# Designing a minibinder for thymidylate kinase

The target is thymidylate kinase from Alphaproteobacteria.

Target sequence: MSTLGKFITFEGGEGAGKSTQCTLLASHLKDKGIDVLVTREPGGTPSAEMIRKLLVEGDINRWQSSTEALLMFAARSEHWHTRIHPALQKGTWVISDRFVDSSYAYQGYARGIPLEQLEKLYQFAVGSVYPDLTFFLNIPLNQGFERVRNRVTSYEERFEKEALSFHEKVQNGFLDLAKKFKERYIVEDATRSIHVIAQSLQNEIHRRFSI

Starting binder, the first baseline: VTLREAANDPGRIASILADAAREQGLSEAEVERVLEKWLRISMLPGAGFLEDMTGDEAVDFLQR

The two are predicted to dock like this:
């Protein structure tokens, strides 16, 4: 009888290094004799990839916010039930590049869907099981973002300003989630070198799971 | 050169896309529509796939 595998997730904005750190952590765990599945969201199964295409292709006004959320959680439901959960039940550890906290940050904090409603969608799509550990790779806003936010000289700059404003909300959302879910969250300074970050994650895994 | 590699400043992706779209011969109205779609997709988690494209590839994708 195998013990359940550990479910580890990586969260953060684009460019935080999540993919690299997922790969490095997976290699480390495999070297310790642990079976590991590396995956990502949105997607992760053929059916979830089909749903992801509905979200990113086609006209810009194709979906209402509520519809986008439902599609995101439908993809998550397929990914969980057909890939993640079966692996965990076999004792395989799962490392996912994004999971439900991405919906809480992007669709909740940044786009304004009440977190309470997203939590109800999670309960329906997945259930009450949350990741054993979540690494938030935090890249703080810098002076460049501040300068772009304060100038408007062309329509291109307005789009850049809107994108930066949105991503500021996403980052603040992850910081708030880290407080709300402090038992499973580790906030990592993603401005540090790749090796320093990887070693910090490995040390945290060892401390928490005695491996 | 991908968008990630060309954008030394995260706030510069829209101007790089606009330049690529103009180089493809798109009108200013079409350039604006490309940027609107980029902004909309960037509001979904996992939009990093666009940043791994060249400017030309991303413009082609955003016109689909």
């Amino acid at each position: 009888m195998s013990t359940l595998g550990k479910f580890i997730t990586f969260e953060g904005g684009e460019g935080a290094g999540k993919s690299t750190q997922c790969t490095l952590l997976a290699s480390h765990l495999k070297d310790k004799g642990i079976d590991v599945l590396v995956t990502r969201e949105p997607g992760g199964t053929p059916s979830a990839e089909m749903i992801r295409k509905l979200l990113v292709e086609g006209d810009i006004n194709r979906w209402q916010s509520s519809t986008e959320a439902l599609l995101m959680f439908a993809a998550r439901s397929e990914h969980w039930h057909t890939r993640i959960h079966p692996a965990l039940q076999k004792g395989t550890w799962v490392i996912s590049d994004r999971f439900v906290d991405s919906s809480y940050a992007y669709q909740g904090y940044a786009r304004g869907i009440p977190l309470e409603q997203l939590e109800k969608l999670y309960q329906f799509a997945v259930g009450s099981v949350y990741p054993d550990l979540t690494f938030f790779l935090n890249i703080p806003l810098n002076q460049g973002f501040e300068r772009v936010r304060n100038r408007v000289t062309s329509y291109e700059e307005r789009f850049e300003k809107e994108a930066l404003s949105f991503h500021e909300k996403v980052q603040n959302g992850f910081l708030d989630l880290a407080k709300k879910f402090k038992e499973r969250y580790i906030v990592e300074d993603a401005t540090r070198s790749i090796h320093v970050i990887a070693q910090s994650l490995q040390n945290e895994i060892h401390r928490r799971f005695s491996i | 050169v991908t968008l990630r590699e060309a954008a030394n400043d995260p706030g510069r992706i829209a101007s790089i896309l606009a330049d690529a779209a103009r180089e493809q011969g798109l009108s200013e109205a079409e350039v604006e529509r490309v940027l609107e779609k980029w902004l909309r997709i960037s509001m979904l988690p996992g939009a990093g796939f666009l940043e791994d494209m060249t400017g030309d590839e991303a413009v082609d994708f955003l016109q689909r």

All structures here are computed, and every verdict on binding comes from a prediction of the interface rather than a measurement.

## Helix 2 and its neighbors

Binder Ser42 grazes target Tyr106, Phe166 and His167, the backbone of Gly46 hydrogen-bonds to target Glu14, and Phe61 rests on target Val56 and Glu57. What follows from Ser42 to Tyr, Gly46 to Arg and Phe61 to Thr together?

Prediction: The variant scores below the baseline and is dropped. Tyr42 hydrogen-bonds to target His167, but Arg46 loses the backbone bond and Thr61 has no lasting contact. These losses may outweigh the gain, though no single substitution can be blamed.

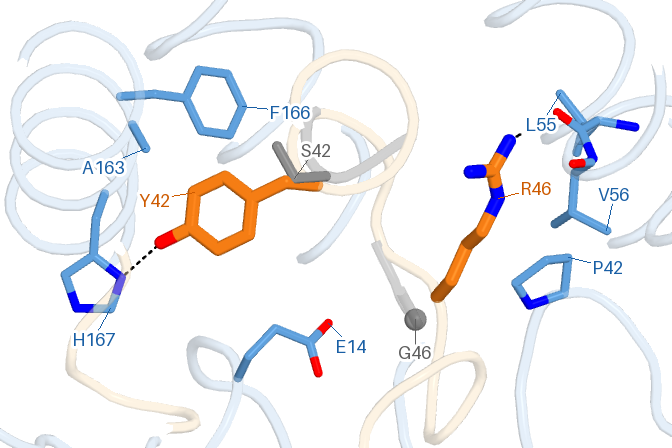
Gly46 to Arg and Ser42 to Tyr, old side chains gray and new orange, with target residues including Glu14, Phe166 and His167 in blue. The close-ups each come from a single predicted structure, whose polar contacts are dashed; the discussion ignores those that don't recur across predictions.

Binder Leu35 lies against target Tyr155, Glu156 and Phe159. How does Leu35 to Trp fare?

Prediction: It scores level with the baseline, so Leu stays. Trp meets the same residues while the binder shifts, suggesting that the larger ring is accommodated without benefit.

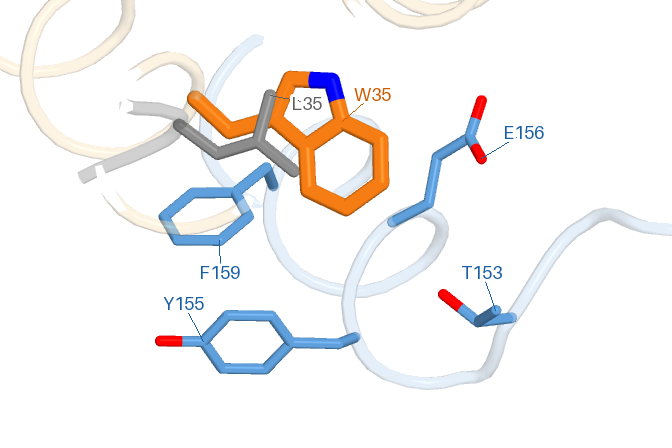
Leu35 to Trp, with target Tyr155, Glu156 and Phe159.

Binder Ile41 only brushes target Val56. What does Ile41 to Arg do?

Prediction: Expected affinity is about unchanged, and Ile is retained. Arg41 hydrogen-bonds to the target backbone at Val56 and Gly58, but binder Lys37 loses its own bond to Gly58, so one donor may simply replace another.

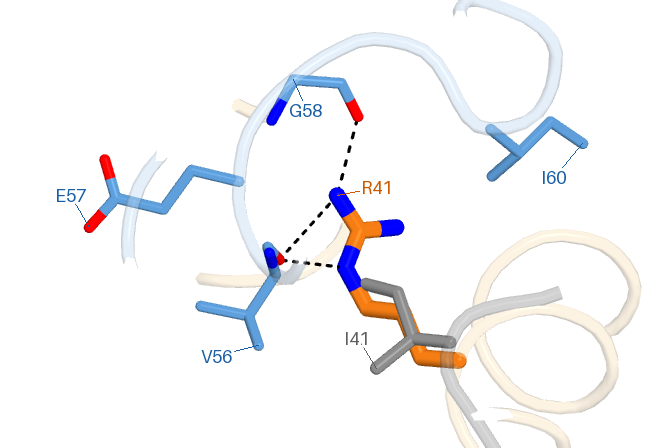
Ile41 to Arg, with target Val56, Gly58 and Ile60.

On binder helix 1, Arg22 hydrogen-bonds to target Tyr155 and forms a salt bridge with Glu156. What comes of Arg22 to Lys?

Prediction: There is no clear predicted gain or loss, and Arg stays. Lys keeps the positive charge and salt bridge but gives up the bond to Tyr155, which appears dispensable.

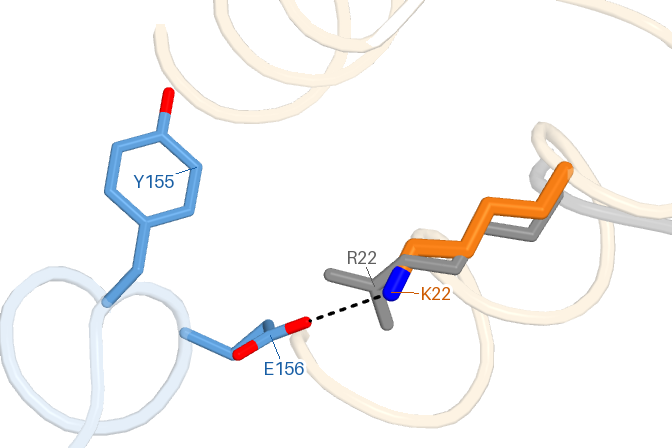
Arg22 to Lys, with target Tyr155 and Glu156.

Binder Lys37 contacts target Gly58 and Ile60; Pro45 sits against target Met72, Arg98, Ser102 and Tyr106; and Phe49 touches target Arg52 and Val56. What happens with Lys37 to Arg, Pro45 to Phe and Phe49 to His?

Prediction: The variant roughly ties the baseline and is not kept. Arg37 adds a bond to the backbone of target Val56, Phe45 reaches target Pro42, Arg52, Val56 and Met72, and His49 hydrogen-bonds to target Arg52 but leaves Val56. The substitutions could be individually neutral or could cancel out.

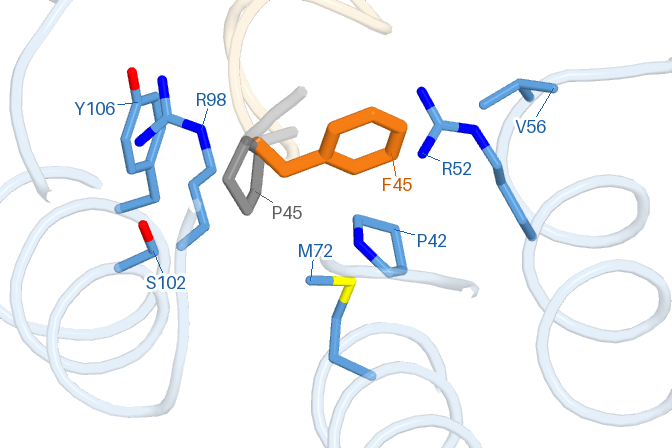
Pro45 to Phe, with target Pro42, Val56, Met72 and Arg98.

## Around target Tyr155 and Glu160

In helix 1, the backbone of binder Ser15 hydrogen-bonds to target Glu160. What is the effect of Ser15 to Pro?

Prediction: Modelled affinity holds steady, and Ser remains. Proline, which lacks a backbone NH, loses the bond and only skims target Glu156 and Glu160. That bond probably contributes little.

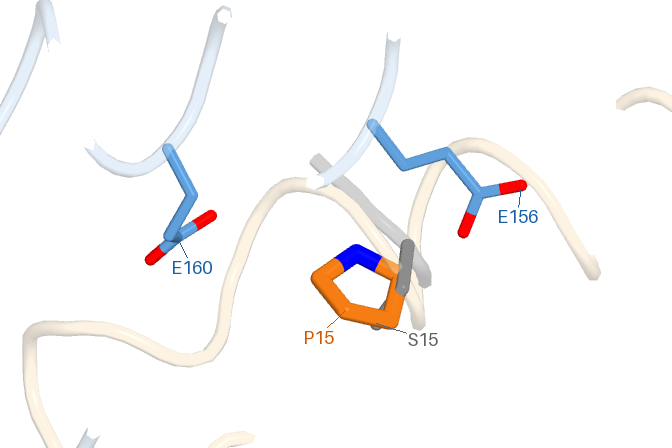
Ser15 to Pro, with target Glu156 and Glu160.

Binder Gly11 lightly touches target Phe145 and Glu160. Binder Glu32 and Leu35 both lean on target Tyr155 and Phe159, and Leu35 also on Glu156. How do Gly11 to Trp, Glu32 to Val and Leu35 to Val perform together?

Prediction: Predicted affinity decreases sharply, and the variant is discarded. Trp11 touches a broad target patch including Phe145, Val148 and Leu164, but the binder shifts and neither valine reaches target Phe159. Added bulk may displace the helices, or the short, branched valines may suit this helical face poorly; the variant cannot separate these causes.

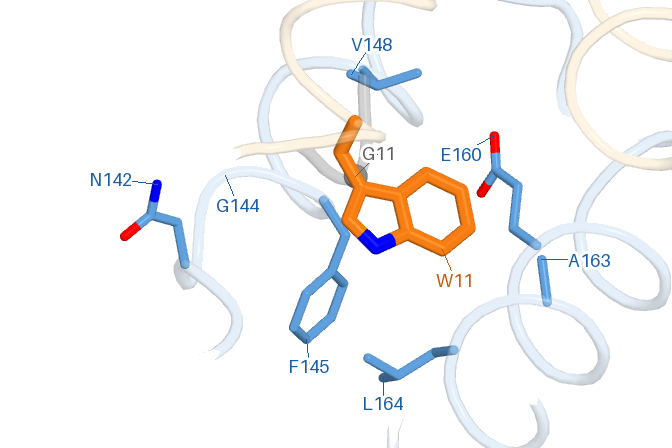
Gly11 to Trp, with target Phe145, Val148, Glu160 and Leu164.

Binder Arg12 makes only glancing contact with target Glu160. Where does Arg12 to Ala land?

Prediction: It scores alongside the baseline, which stands. Ala12 has no persistent target contact, suggesting that the long charged side chain adds little.

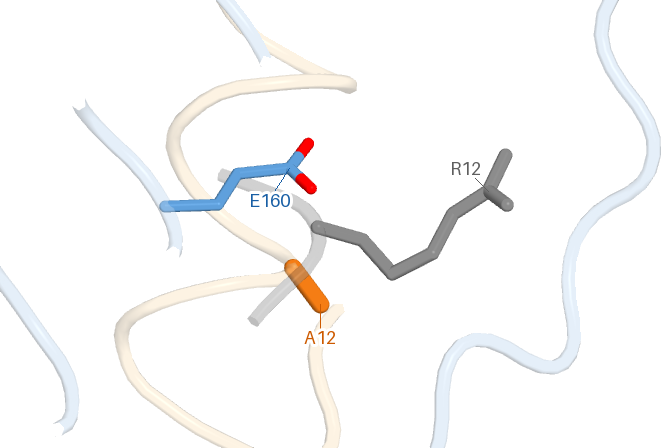
Arg12 to Ala, with target Glu160.

## The end of helix 2 and the adjoining loop

Binder Arg40 forms a salt bridge with target Glu68 and bonds to the backbone of Trp63, close to the like charge of target Arg111. What does Arg40 to Tyr change?

Prediction: Computed affinity hardly moves, so Arg is kept. Tyr40 lies against target Ile60 and hydrogen-bonds to Glu68. These contacts, with less charge repulsion, may offset the lost salt bridge.

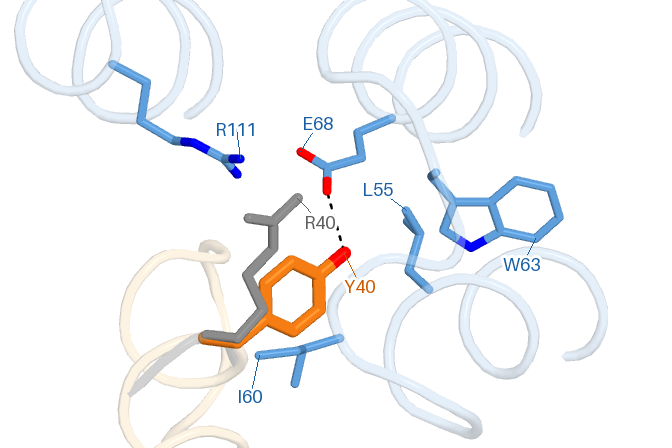
Arg40 to Tyr, with target Ile60, Trp63, Glu68 and Arg111.

Binder Pro45 contacts target Met72, Arg98, Ser102 and Tyr106. In the binder's loop, the Ala47 backbone bonds to target Glu14, and Phe49 touches target Arg52 and Val56. What results from Pro45 to Phe, Ala47 to Leu and Phe49 to Tyr?

Prediction: The combination is predicted to stabilize the complex and becomes the baseline. Phe45 nestles among the nonpolar target residues Pro42, Leu55, Val56 and Met72, while Leu47 meets target His167. Tyr49 keeps its ring against target Val56 and also hydrogen-bonds to Arg52, whereas Phe and His each do only one of these. Phe45 also appears in an earlier neutral variant, so its companions probably matter, but none can be credited alone.

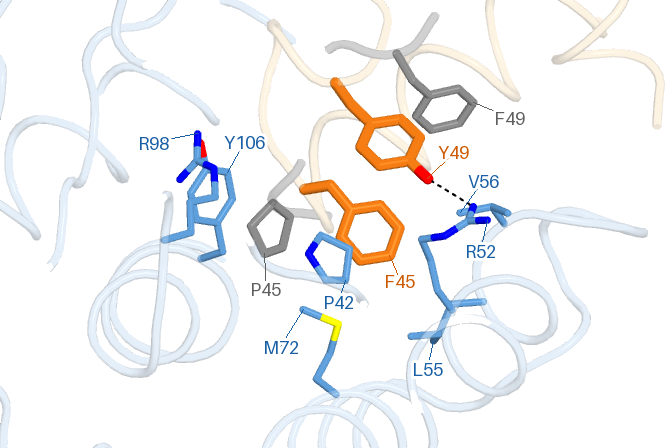
Pro45 to Phe and Phe49 to Tyr, with target Pro42, Arg52, Leu55, Val56 and Met72.

## The target face from Tyr155 to His167, and the binder's N-terminus

Binder Pro10 now rests on target Ala163 and Leu164, Arg22 bonds to target Tyr155 and Glu156, and Leu39 fits against target Phe159, Glu162 and Ala163. What follows from Pro10 to Phe, Arg22 to Ile and Leu39 to Val?

Prediction: The result is a large predicted loss, and the baseline stands. The variant cannot be placed reliably on the target, so its contacts offer no explanation.

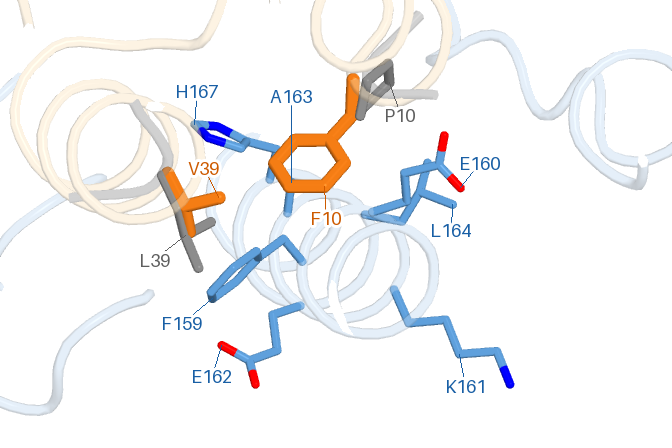
Pro10 to Phe and Leu39 to Val, laid onto the baseline's pose, with target Phe159, Ala163 and Leu164.

In helix 2, binder Met43 leans on target Phe166. How does Met43 to Lys compare?

Prediction: The two score about equally, and Met stays. Lys43 also touches Phe166, plausibly because its hydrocarbon stem can stand in for methionine.

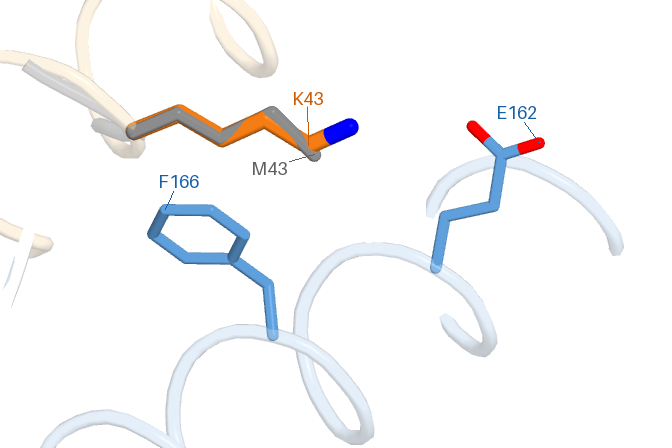
Met43 to Lys, with target Glu162 and Phe166.

Binder Arg22 still has its hydrogen bond to target Tyr155 and salt bridge to Glu156. What happens with Arg22 to Phe?

Prediction: Expected affinity is much the same, and Arg remains. Phe22 loses both interactions and only grazes Tyr155. Together with the Lys variant, this suggests that neither is essential, perhaps because water competes for these polar groups.

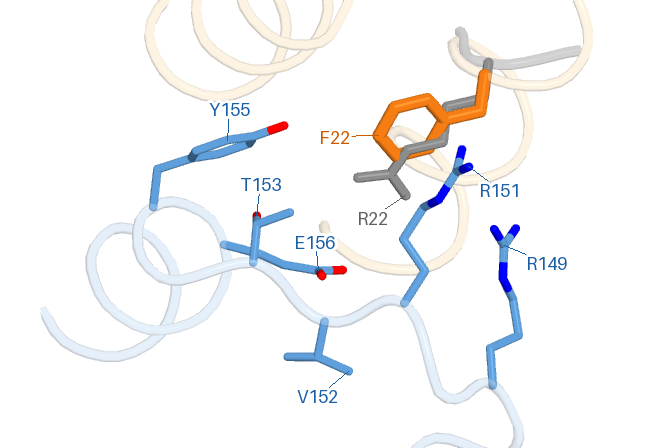
Arg22 to Phe, with target Arg151, Tyr155 and Glu156.

In this baseline, binder Ala14 on helix 1 has no consistent target contact. What does Ala14 to Leu do?

Prediction: This substitution is expected to enhance affinity and joins the baseline. Leu14 reaches target Phe159 and Glu160. The longer nonpolar side chain probably fills a gap beside the Phe159 ring, which binder helix 2 also touches.

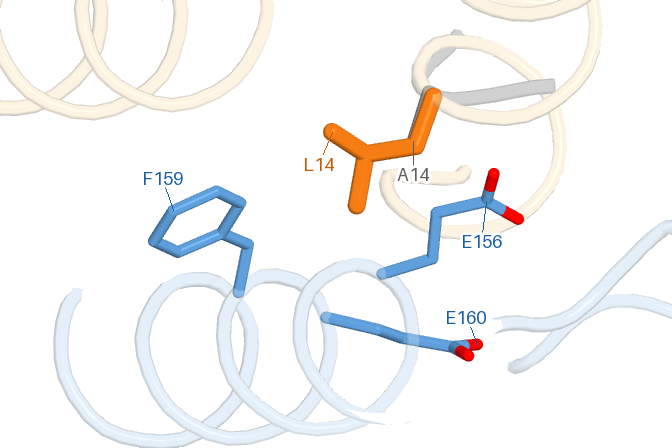
Ala14 to Leu, with target Glu156, Phe159 and Glu160.

In the binder's N-terminal loop, Arg4 just brushes target Gly15. What comes of Arg4 to Asn?

Prediction: Modelled affinity is essentially unchanged, and Arg is retained. Asn4 makes no lasting contact, as fits a position on the fringe of the interface.

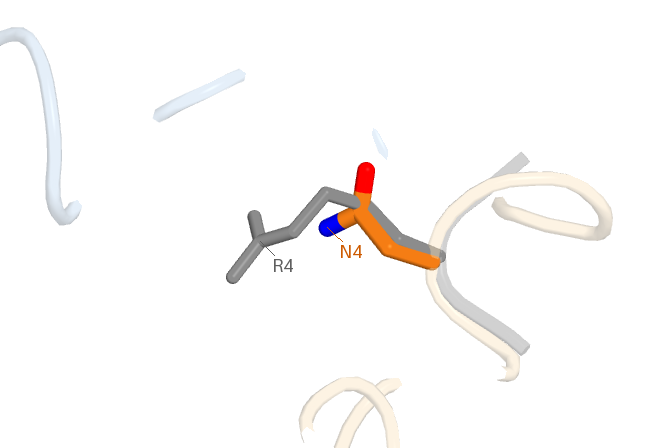
Arg4 to Asn, with no target residue close enough to draw.

Binder Pro10, early in helix 1, sits against target Ala163 and Leu164. How does Pro10 to Phe fare alone?

Prediction: Predicted affinity decreases, so Pro stays. Phe10 keeps both contacts and adds target His167, while binder Leu47 loses its contact with that histidine. The ring may crowd Leu47, or proline's rigidity may help start the helix. The loss is smaller than in the triple variant containing Phe10, suggesting that Ile22, Val39 or both also contribute there.

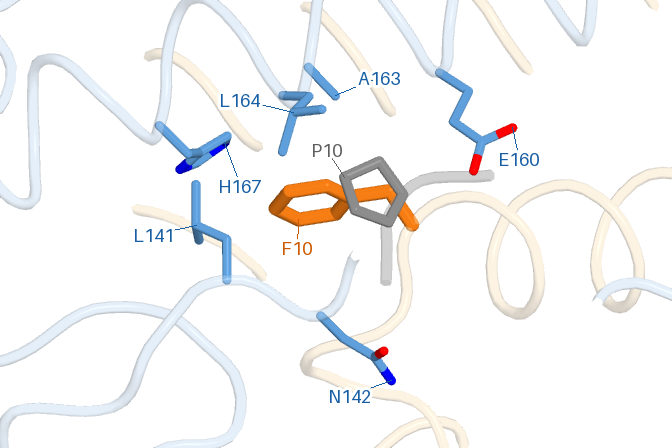
Pro10 to Phe, with target Ala163, Leu164 and His167.

## The whole interface

The best design carries Ala14 to Leu, Pro45 to Phe, Ala47 to Leu and Phe49 to Tyr. It scores far above the starting binder, with a confidently predicted interface.

Final sequence: VTLREAANDPGRILSILADAAREQGLSEAEVERVLEKWLRISMLFGLGYLEDMTGDEAVDFLQR

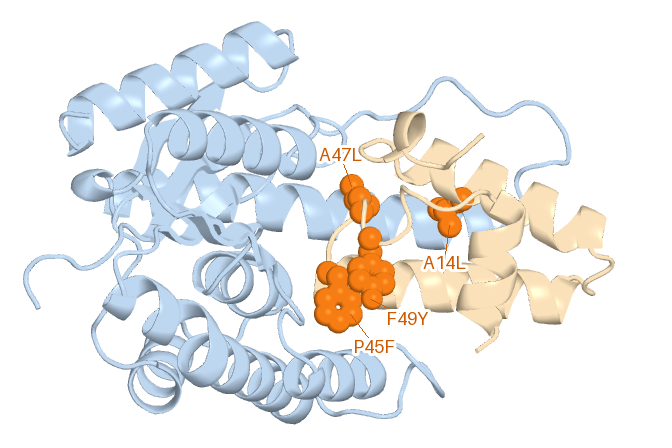
The final complex, target pale blue and binder pale orange, with side chains that differ from the start as orange spheres.

The predictions favor nonpolar coverage of two target patches. Around target Tyr155, Phe159 and Ala163, the binder presents Pro10, Leu14, Leu35 and Leu39. Leucine at 14 is the only gain traced to a single substitution, proline is preferred to phenylalanine at 10, and tryptophan at 35 offers no advantage over leucine.

Around target Pro42, Leu55, Val56 and Met72, they favor an aromatic ring at binder position 45 and, at 49, a ring that can also hydrogen-bond to target Arg52. These are supported only as a set with binder Leu47, which lies against target His167.

Polar contacts at binder positions 15, 22, 40 and 41 can be changed with little predicted effect. The predictions argue against Phe10, against combining Tyr42, Arg46 and Thr61, and most strongly against the combinations that include a bulky ring at 10 or 11 with valine in place of Leu35 or Leu39.